# Substitutions in a nanobody against ribosomal protein S27

An isoleucine on a helix near the end of the target chain lies against a cluster of aromatic side chains from the starting nanobody. The target is ribosomal protein S27 from Alphaproteobacteria, possibly a single domain of it. All structures and binding effects described here come from computation, and none has been measured.

Target sequence: MLTALVLVCSIVATPDLRNCDALNARIVMLVPQAYESPVTCAMHGQAYLAETAIGRALSGNDRVKIVCLRQEALNELIAKLPNQ

Starting nanobody: QVQLQESGGGLVQPGGSLRLSCAASGSDFSDYYVGWYRQPPGKQREWVATITKDGETYYADSVKGRFAISRDNAKNTVYLQMNDLKPEDTAVYYCNAFNADNLSWGQGTQVTVSS

A model of the two together, with the target as the first chain:
């Protein structure tokens, strides 16, 4: 089971999208749903963002990166997030 | 705007037990994924255990078989039962809760395991 992490990355901060991660992304969104496959997970991550005010307000400097994680990997990532 | 308050930390000898509580105030907690994290002295915060909104539990390898996470949705509280405590379990323990709209951290409770 996979959970989608949606990253809104700035091409100013991370010109190479490979360098964008949960610690340096402009926005980090967690889709509160588990999916069976990477394809389904990525598809729903993109659809989830598109349904939000954030997704509708993206600028030309924004790039979207979808990361699909098993629960344990997600939990380890959450440990590294800042307290705000 | 969910506020989390940890409690139950303290000083305990190796082999002892403690039970931590994470109480939420404000809204219903039942749709949240809730986890315990810890920050040992001088180290980065690390994941300990998680309970999903559906009651599934996950544990870091270092605590499997010794720690148990549970939730009581009627009391808006999540517990971490810590047994067979070791000096390396010494840390500030934080709870974290997230759902579709929110991700919140508690302020932390100190656990010290020392002889």
């Amino acid at each position: 089971m996979l959970t989608a992490l949606v990253l809104v990355c700035s091409i100013v901060a991370t010109p190479d999208l490979r360098n964008c991660d949960a610690l340096n992304a402009r926005i980090v969104m967690l889709v509160p749903q588990a999916y069976e496959s990477p394809v389904t997970c990525a598809m729903h991550g993109q659809a989830y963002l598109a349904e939000t005010a954030i997704g509708r307000a993206l600028s030309g400097n924004d790039r979207v990166k979808i990361v699909c994680l098993r629960q344990e990997a997600l939990n380890e990532l959450i440990a590294k997030l800042p307290n705000q | 705007q969910v506020q989390l308050q940890e409690s139950g930390g303290g000083l305990v000898q190796p082999g002892g037990s403690l039970r931590l509580s994470c109480a939420a105030s404000g809204s219903d907690f039942s749709d949240y994924y809730v986890g315990w994290y810890r920050q040992p002295p001088g180290k980065q915060r690390e994941w300990v255990a998680t309970i999903t909104k559906d009651g599934e539990t996950y544990y870091a390898d270092s605590v499997k078989g010794r720690f148990a996470i549970s939730r009581d949705n009627a009391k808006n509280t999540v517990y971490l039962q810590m047994n067979d405590l070791k000096p390396e379990d010494t840390a500030v323990y934080y709870c974290n809760a997230f759902n579709a709209d929110n991700l919140s951290w508690g302020q932390g409770t100190q656990v010290t395991v020392s002889s």

Residues are numbered sequentially along each chain, without an antibody numbering scheme. The isoleucine is target I78, and the nanobody meets it with framework residues Y37 and W105 and with F98 of the CDR3 loop. Binder R45, W47, T50 and Y58 also engage this helix, while A100 reaches target P32 and Y48. Each round modifies the working design, the best one so far.

## Round 1: T50W

With T50W in CDR2, predicted affinity decreases. The threonine hydrogen-bonds to target N75, whereas the tryptophan variant has no reliable pose. A bulky ring probably cannot replace a small hydroxyl so close to the helix.

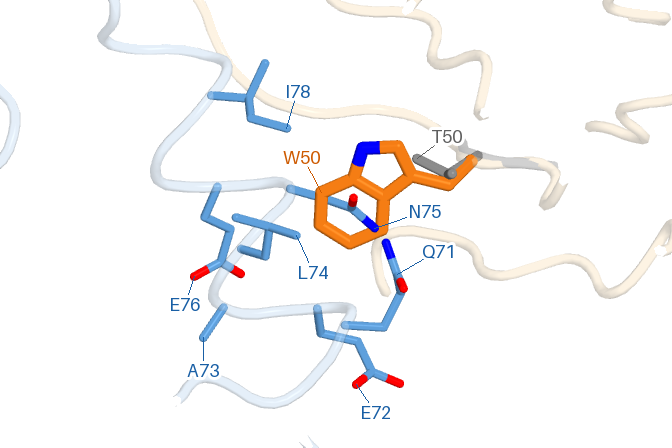
T50W laid onto the earlier pose near target N75 and I78, with the old side chain gray, the new one orange and target residues blue. Dashes in these pictures mark polar contacts in a single prediction; the text goes by what most predictions agree on, which may be fewer bonds.

## Round 2: N96Y

N96Y, at the base of CDR3, also makes predicted affinity fall. The asparagine only grazes target I78, and the variant cannot be placed with confidence. There may be little room for a ring here.

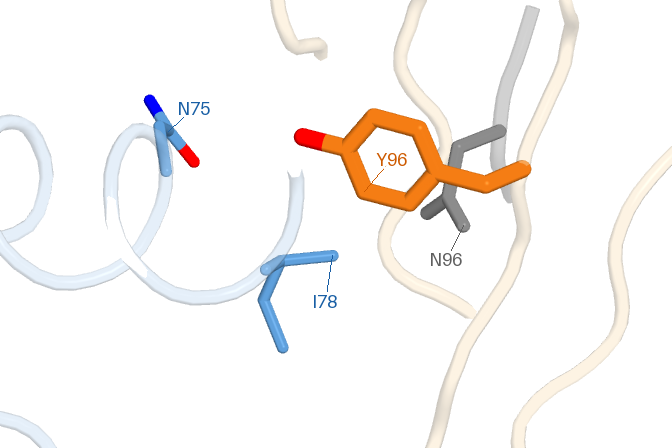
N96Y with target N75 and I78.

## Round 3: Y58N

Predicted affinity rises with Y58N in CDR2, and this becomes the working design. The tyrosine rested against target Q71, while the asparagine just brushes Q71 and E72. The pose shifts, letting binder Y33 pack against target L74 and I78 and hydrogen-bond to N75. The gain plausibly comes from this reseating.

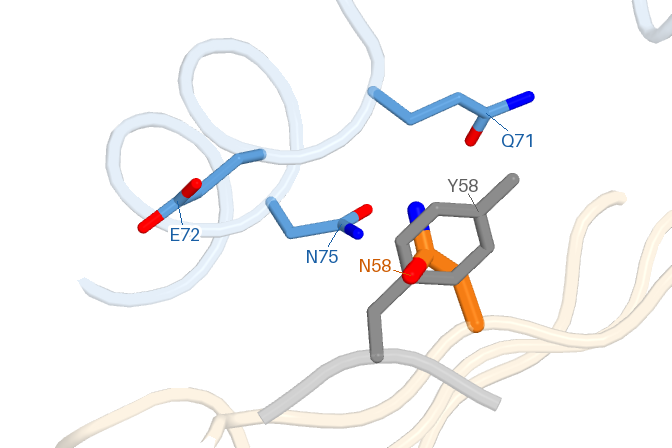
Y58N with target Q71, E72 and N75.

## Round 4: Y33E

Y33E in CDR1 lowers predicted affinity. The tyrosine covers target L30, Q71, L74 and I78 and hydrogen-bonds to Q71 and N75. Glutamate yields no dependable pose, perhaps because it brings charge to a largely hydrophobic patch.

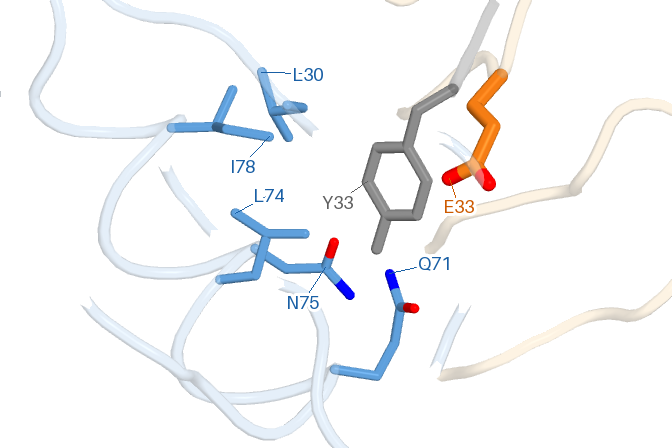
Y33E with target L30, Q71, L74, N75 and I78.

## Round 5: N58G

After N58G, predicted affinity falls sharply. The pose becomes uncertain, although the asparagine's light contact with target Q71 and E72 hardly explains so large a loss.

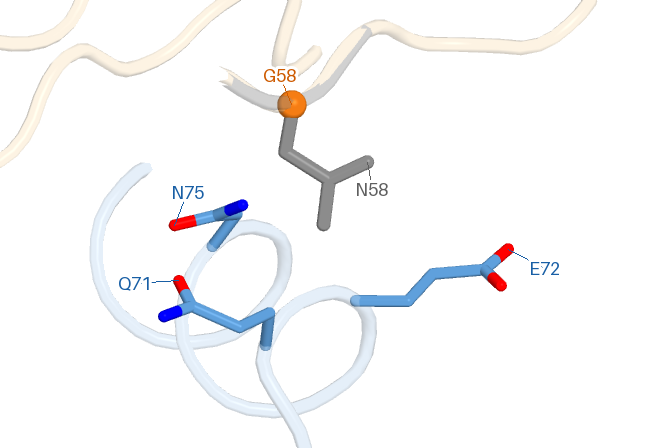
N58G laid onto the earlier pose near target Q71, E72 and N75.

## Round 6: N58L/N96Q

The pair N58L/N96Q brings a large decrease in predicted affinity. The asparagines touch the target only lightly, N58 at Q71 and E72 and N96 at I78. No trustworthy pose emerges, and the loss cannot be assigned to either substitution.

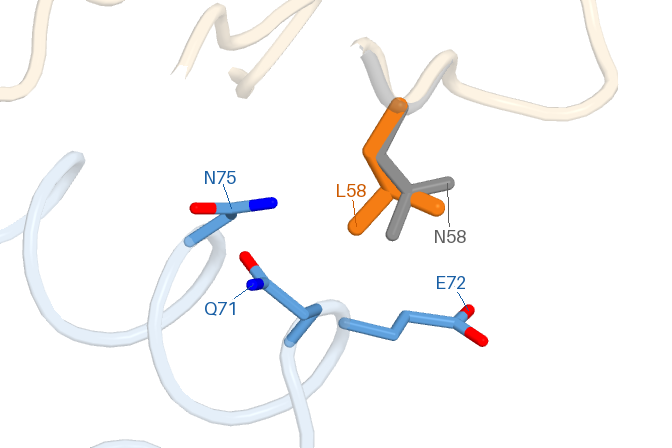
N58L laid onto the earlier pose near target Q71, E72 and N75.

## Round 7: F98Y

Predicted affinity falls steeply with F98Y. The phenylalanine sits among target L5, V28, M29, L30 and I78, a hydrophobic pocket between the strands and the helix. Tyrosine adds only a hydroxyl, yet leaves the pose unresolved, suggesting that the pocket tolerates polar groups poorly.

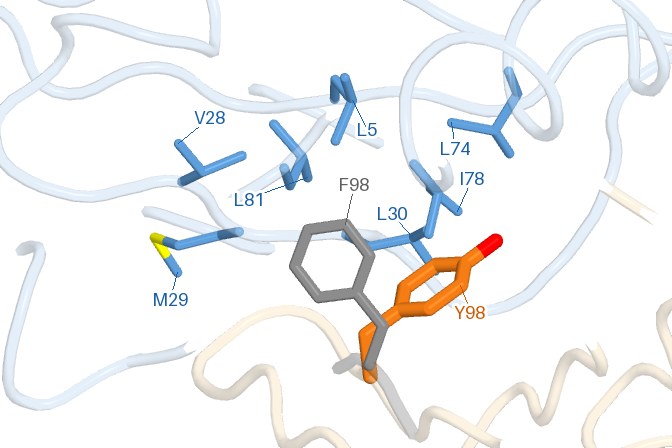
F98Y laid onto the earlier pose among target L5, V28, M29, L30 and I78.

## Round 8: D101N

D101N in CDR3 produces a large increase in predicted affinity and joins the working design. The aspartate scarcely reaches target I54, but the asparagine packs against it. The two side chains are similar in shape, so removing a charge beside a hydrophobic residue is the likely benefit.

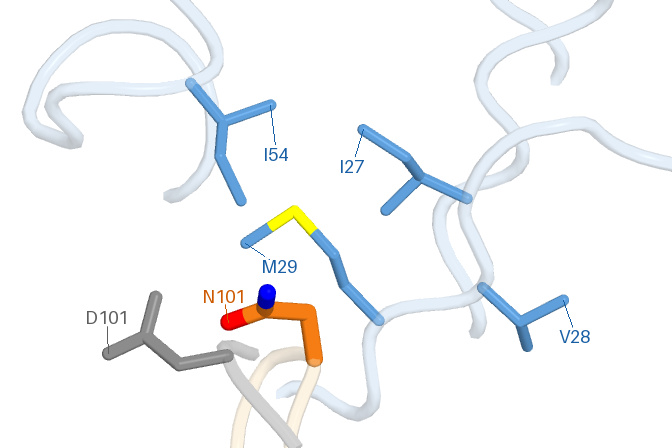
D101N with target I27, V28, M29 and I54.

## Round 9: T50Y

With T50Y, predicted affinity decreases greatly. The threonine both packs against and hydrogen-bonds to target N75, and the variant has no credible pose. Tyrosine retains a hydroxyl but, like tryptophan, is probably too large.

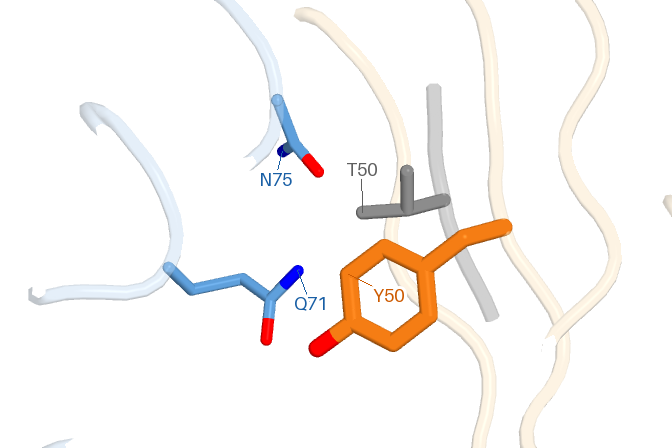
T50Y with target Q71 and N75.

## Round 10: F98V/N99T

F98V/N99T makes predicted affinity fall. Of the pocket that phenylalanine filled, valine reaches only target L30. At binder position 99, faint contact with target L30 and P32 shrinks to L30 alone, while binder L103 gains a backbone hydrogen bond with target Q84. An underfilled pocket is a plausible cause, though neither substitution is tested separately.

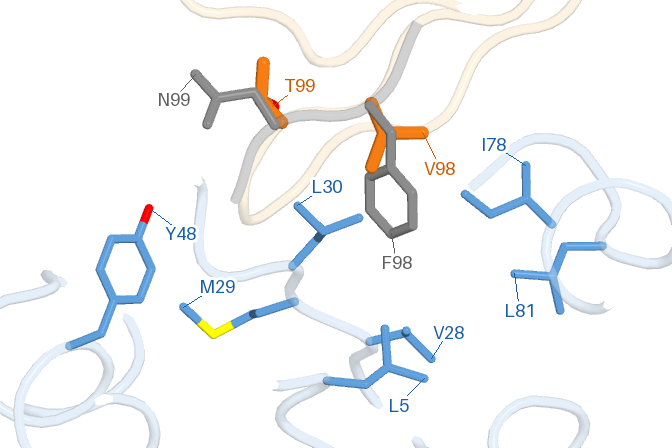
F98V/N99T with target L5, V28, M29, L30 and I78.

## Round 11: Y33N

Y33N sends predicted affinity sharply down. The tyrosine lies on target L30, L74 and I78 and hydrogen-bonds to N75, while the asparagine variant finds no convincing pose. Even without a charge, a short polar side chain seems unsuited to these leucines.

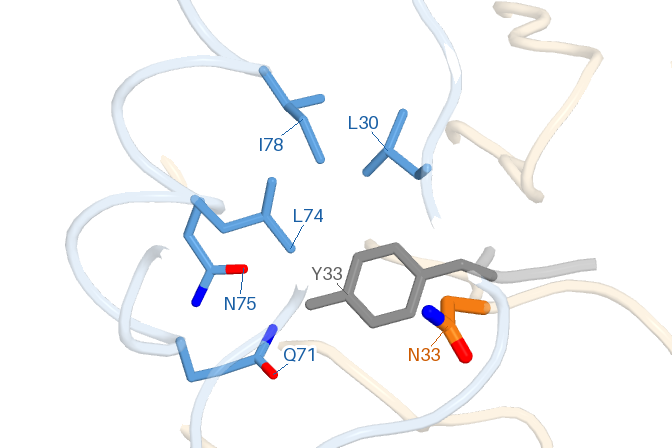
Y33N with target L30, L74, N75 and I78.

## Round 12: A100E

Predicted affinity decreases steeply with A100E. The alanine touches target Y48, and its backbone hydrogen-bonds to that of target L30. Glutamate leaves the placement in doubt, possibly because a carboxylate is costly to bury here.

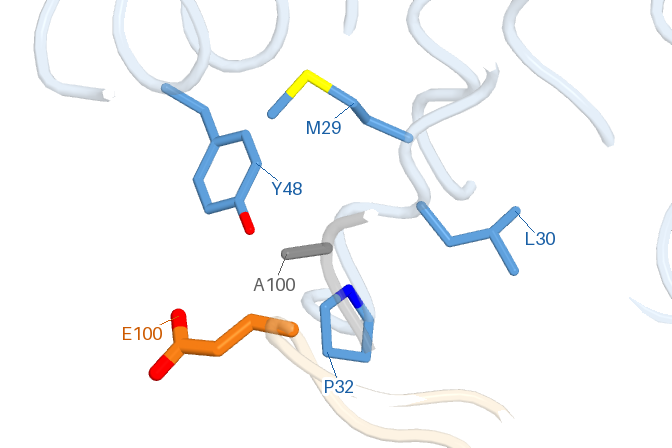
A100E with target M29, L30, P32 and Y48.

## Round 13: F98K

F98K causes a large fall in predicted affinity. No reliable pose remains once lysine replaces the ring amid target L5, V28, M29, L30 and I78. As with tyrosine, the hydrophobic pocket appears to resist a polar tip.

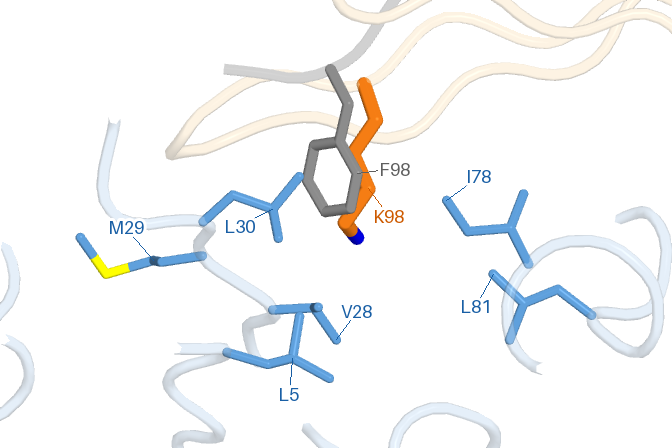
F98K with target L5, V28, M29, L30 and I78.

## Round 14: Y33W/L103K

For Y33W/L103K, predicted affinity falls a long way. Tryptophan keeps target L30 and L74 and adds T3 and Q71, but gives up I78 and the bond to N75. Lysine, like leucine, packs on target L81, and it also bonds to the Q84 backbone.

Elsewhere, binder W47 leaves target E72, binder N101 leaves target I54, and binder W105 loses its bond to the target L81 backbone. These scattered losses suggest a disturbed fit, for which either substitution could be responsible.

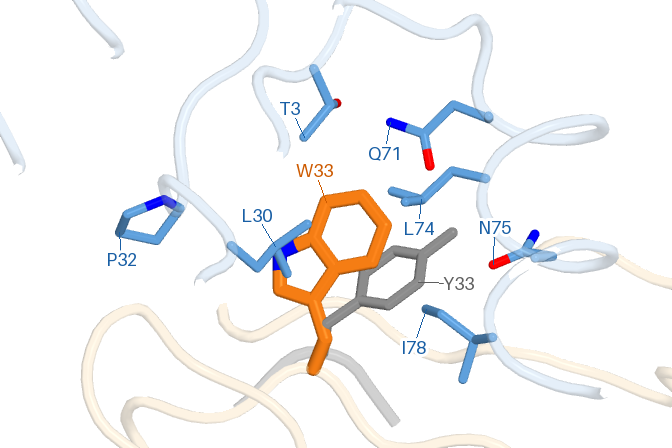
Y33W with target T3, L30, Q71, L74, N75 and I78.

## Round 15: Y33M/A100Y

Predicted affinity increases with Y33M/A100Y, and both enter the working design. Methionine keeps target L30 and L74 but loses I78 and the bond to N75. The new tyrosine preserves the backbone bond with target L30 and extends its packing from Y48 to M29, T52 and I54.

Binder Y37 now bonds to the target N75 backbone, and the backbones of binder N101 and L103 bond to target Q84. Bonds from binder R45 to the target L81 backbone and from binder N58 to target Q71 disappear. Broader packing at position 100 may explain the gain, but the two effects cannot be separated.

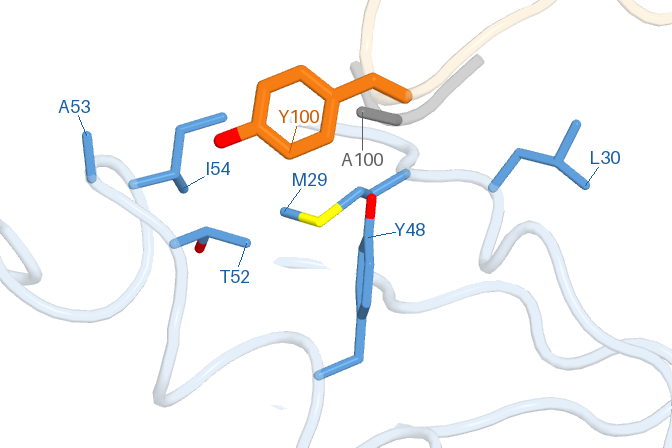
A100Y with target M29, L30, Y48, T52 and I54.

## Round 16: M33D

M33D gives a large decrease in predicted affinity. Methionine lies against target L30 and L74, whereas aspartate barely reaches L30. Binder Y37 and T50 also lose their bonds to target N75, and T50 no longer packs on it. As with glutamate and asparagine, the missing hydrophobic cover probably matters.

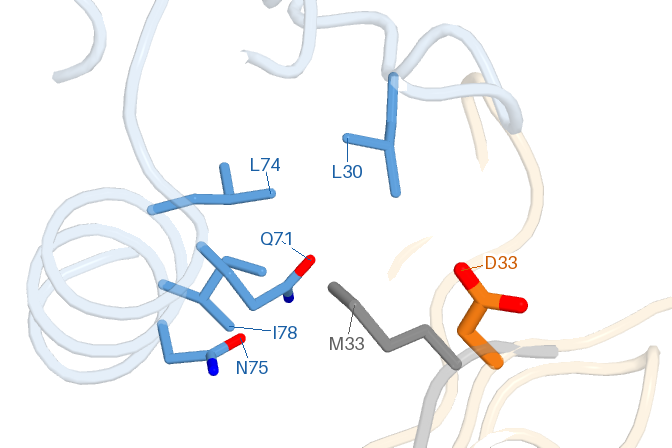
M33D with target L30, L74 and N75.

## Round 17: Y100W

With Y100W, predicted affinity falls. Tryptophan retains the backbone bond with target L30 and the packing on Y48 and T52, but loses M29 and I54. The larger ring apparently matches this surface less well.

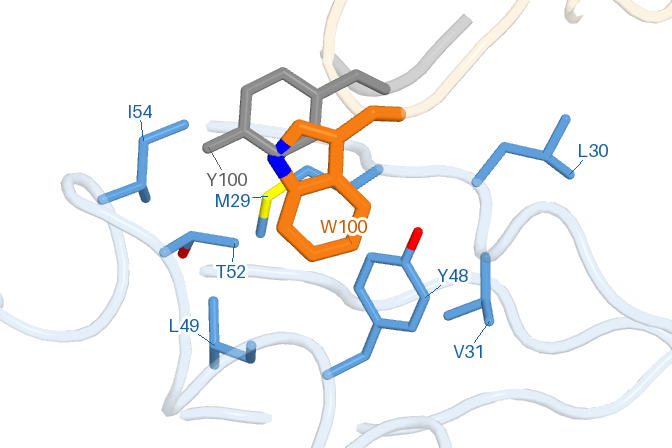
Y100W with target M29, L30, Y48, T52 and I54.

## Round 18: F98W/Y100W

Predicted affinity decreases with F98W/Y100W. Binder W98 keeps the pocket contacts and adds target M29 and L81. Binder W100 holds the L30 backbone bond and spreads onto target V6, L30, V31 and L49, but loses I54. Binder Y37 also loses its bond to the target N75 backbone. Wider contact need not mean a better fit, and since Y100W alone is unfavorable, the effect of F98W is unclear.

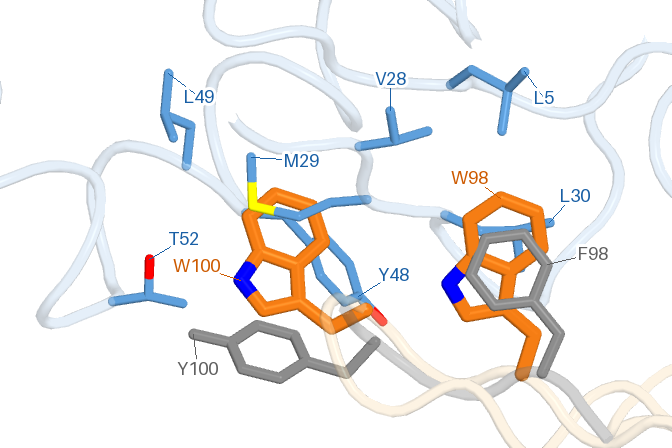
F98W/Y100W with target L5, V28, M29, L30, Y48, L49 and T52.

## The final design

The best design overall comes from round 15 and carries Y33M/Y58N/A100Y/D101N. Its predicted affinity is far higher than that of the starting nanobody, and its interface is modelled with confidence.

Final nanobody: QVQLQESGGGLVQPGGSLRLSCAASGSDFSDYMVGWYRQPPGKQREWVATITKDGETNYADSVKGRFAISRDNAKNTVYLQMNDLKPEDTAVYYCNAFNYNNLSWGQGTQVTVSS

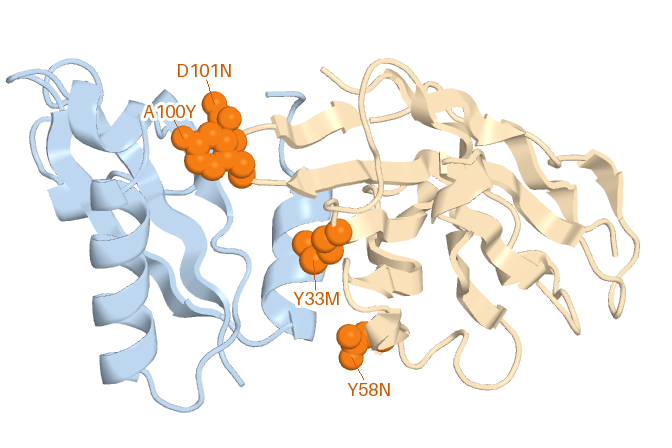
The final complex, with the target pale blue, the binder pale orange and side chains that differ from the start as orange spheres.

## What this target wants from a binder

The predictions favor hydrophobic side chains of the right size around target L30. Binder position 98 does best with phenylalanine in the pocket formed by target L5, V28, L30 and I78. Position 33 suits methionine or tyrosine over target L30 and L74. Tyrosine at position 100 spans target M29, Y48, T52 and I54, and neutral asparagine at 101 is preferred to aspartate beside I54.

Along the helix, the predictions favor a small threonine at binder position 50 for target N75, and asparagine at 58 and 96, for reasons the contacts leave partly unexplained. Binder Y37, R45, W47 and W105 hold the helix and the tail beyond it, though none is varied here.

The substitutions to avoid, on these predictions, are acidic residues at binder positions 33, 100 and 101, asparagine at 33, polar tips at 98, glycine at 58, large rings at 50 and 96, and tryptophan in place of Y100.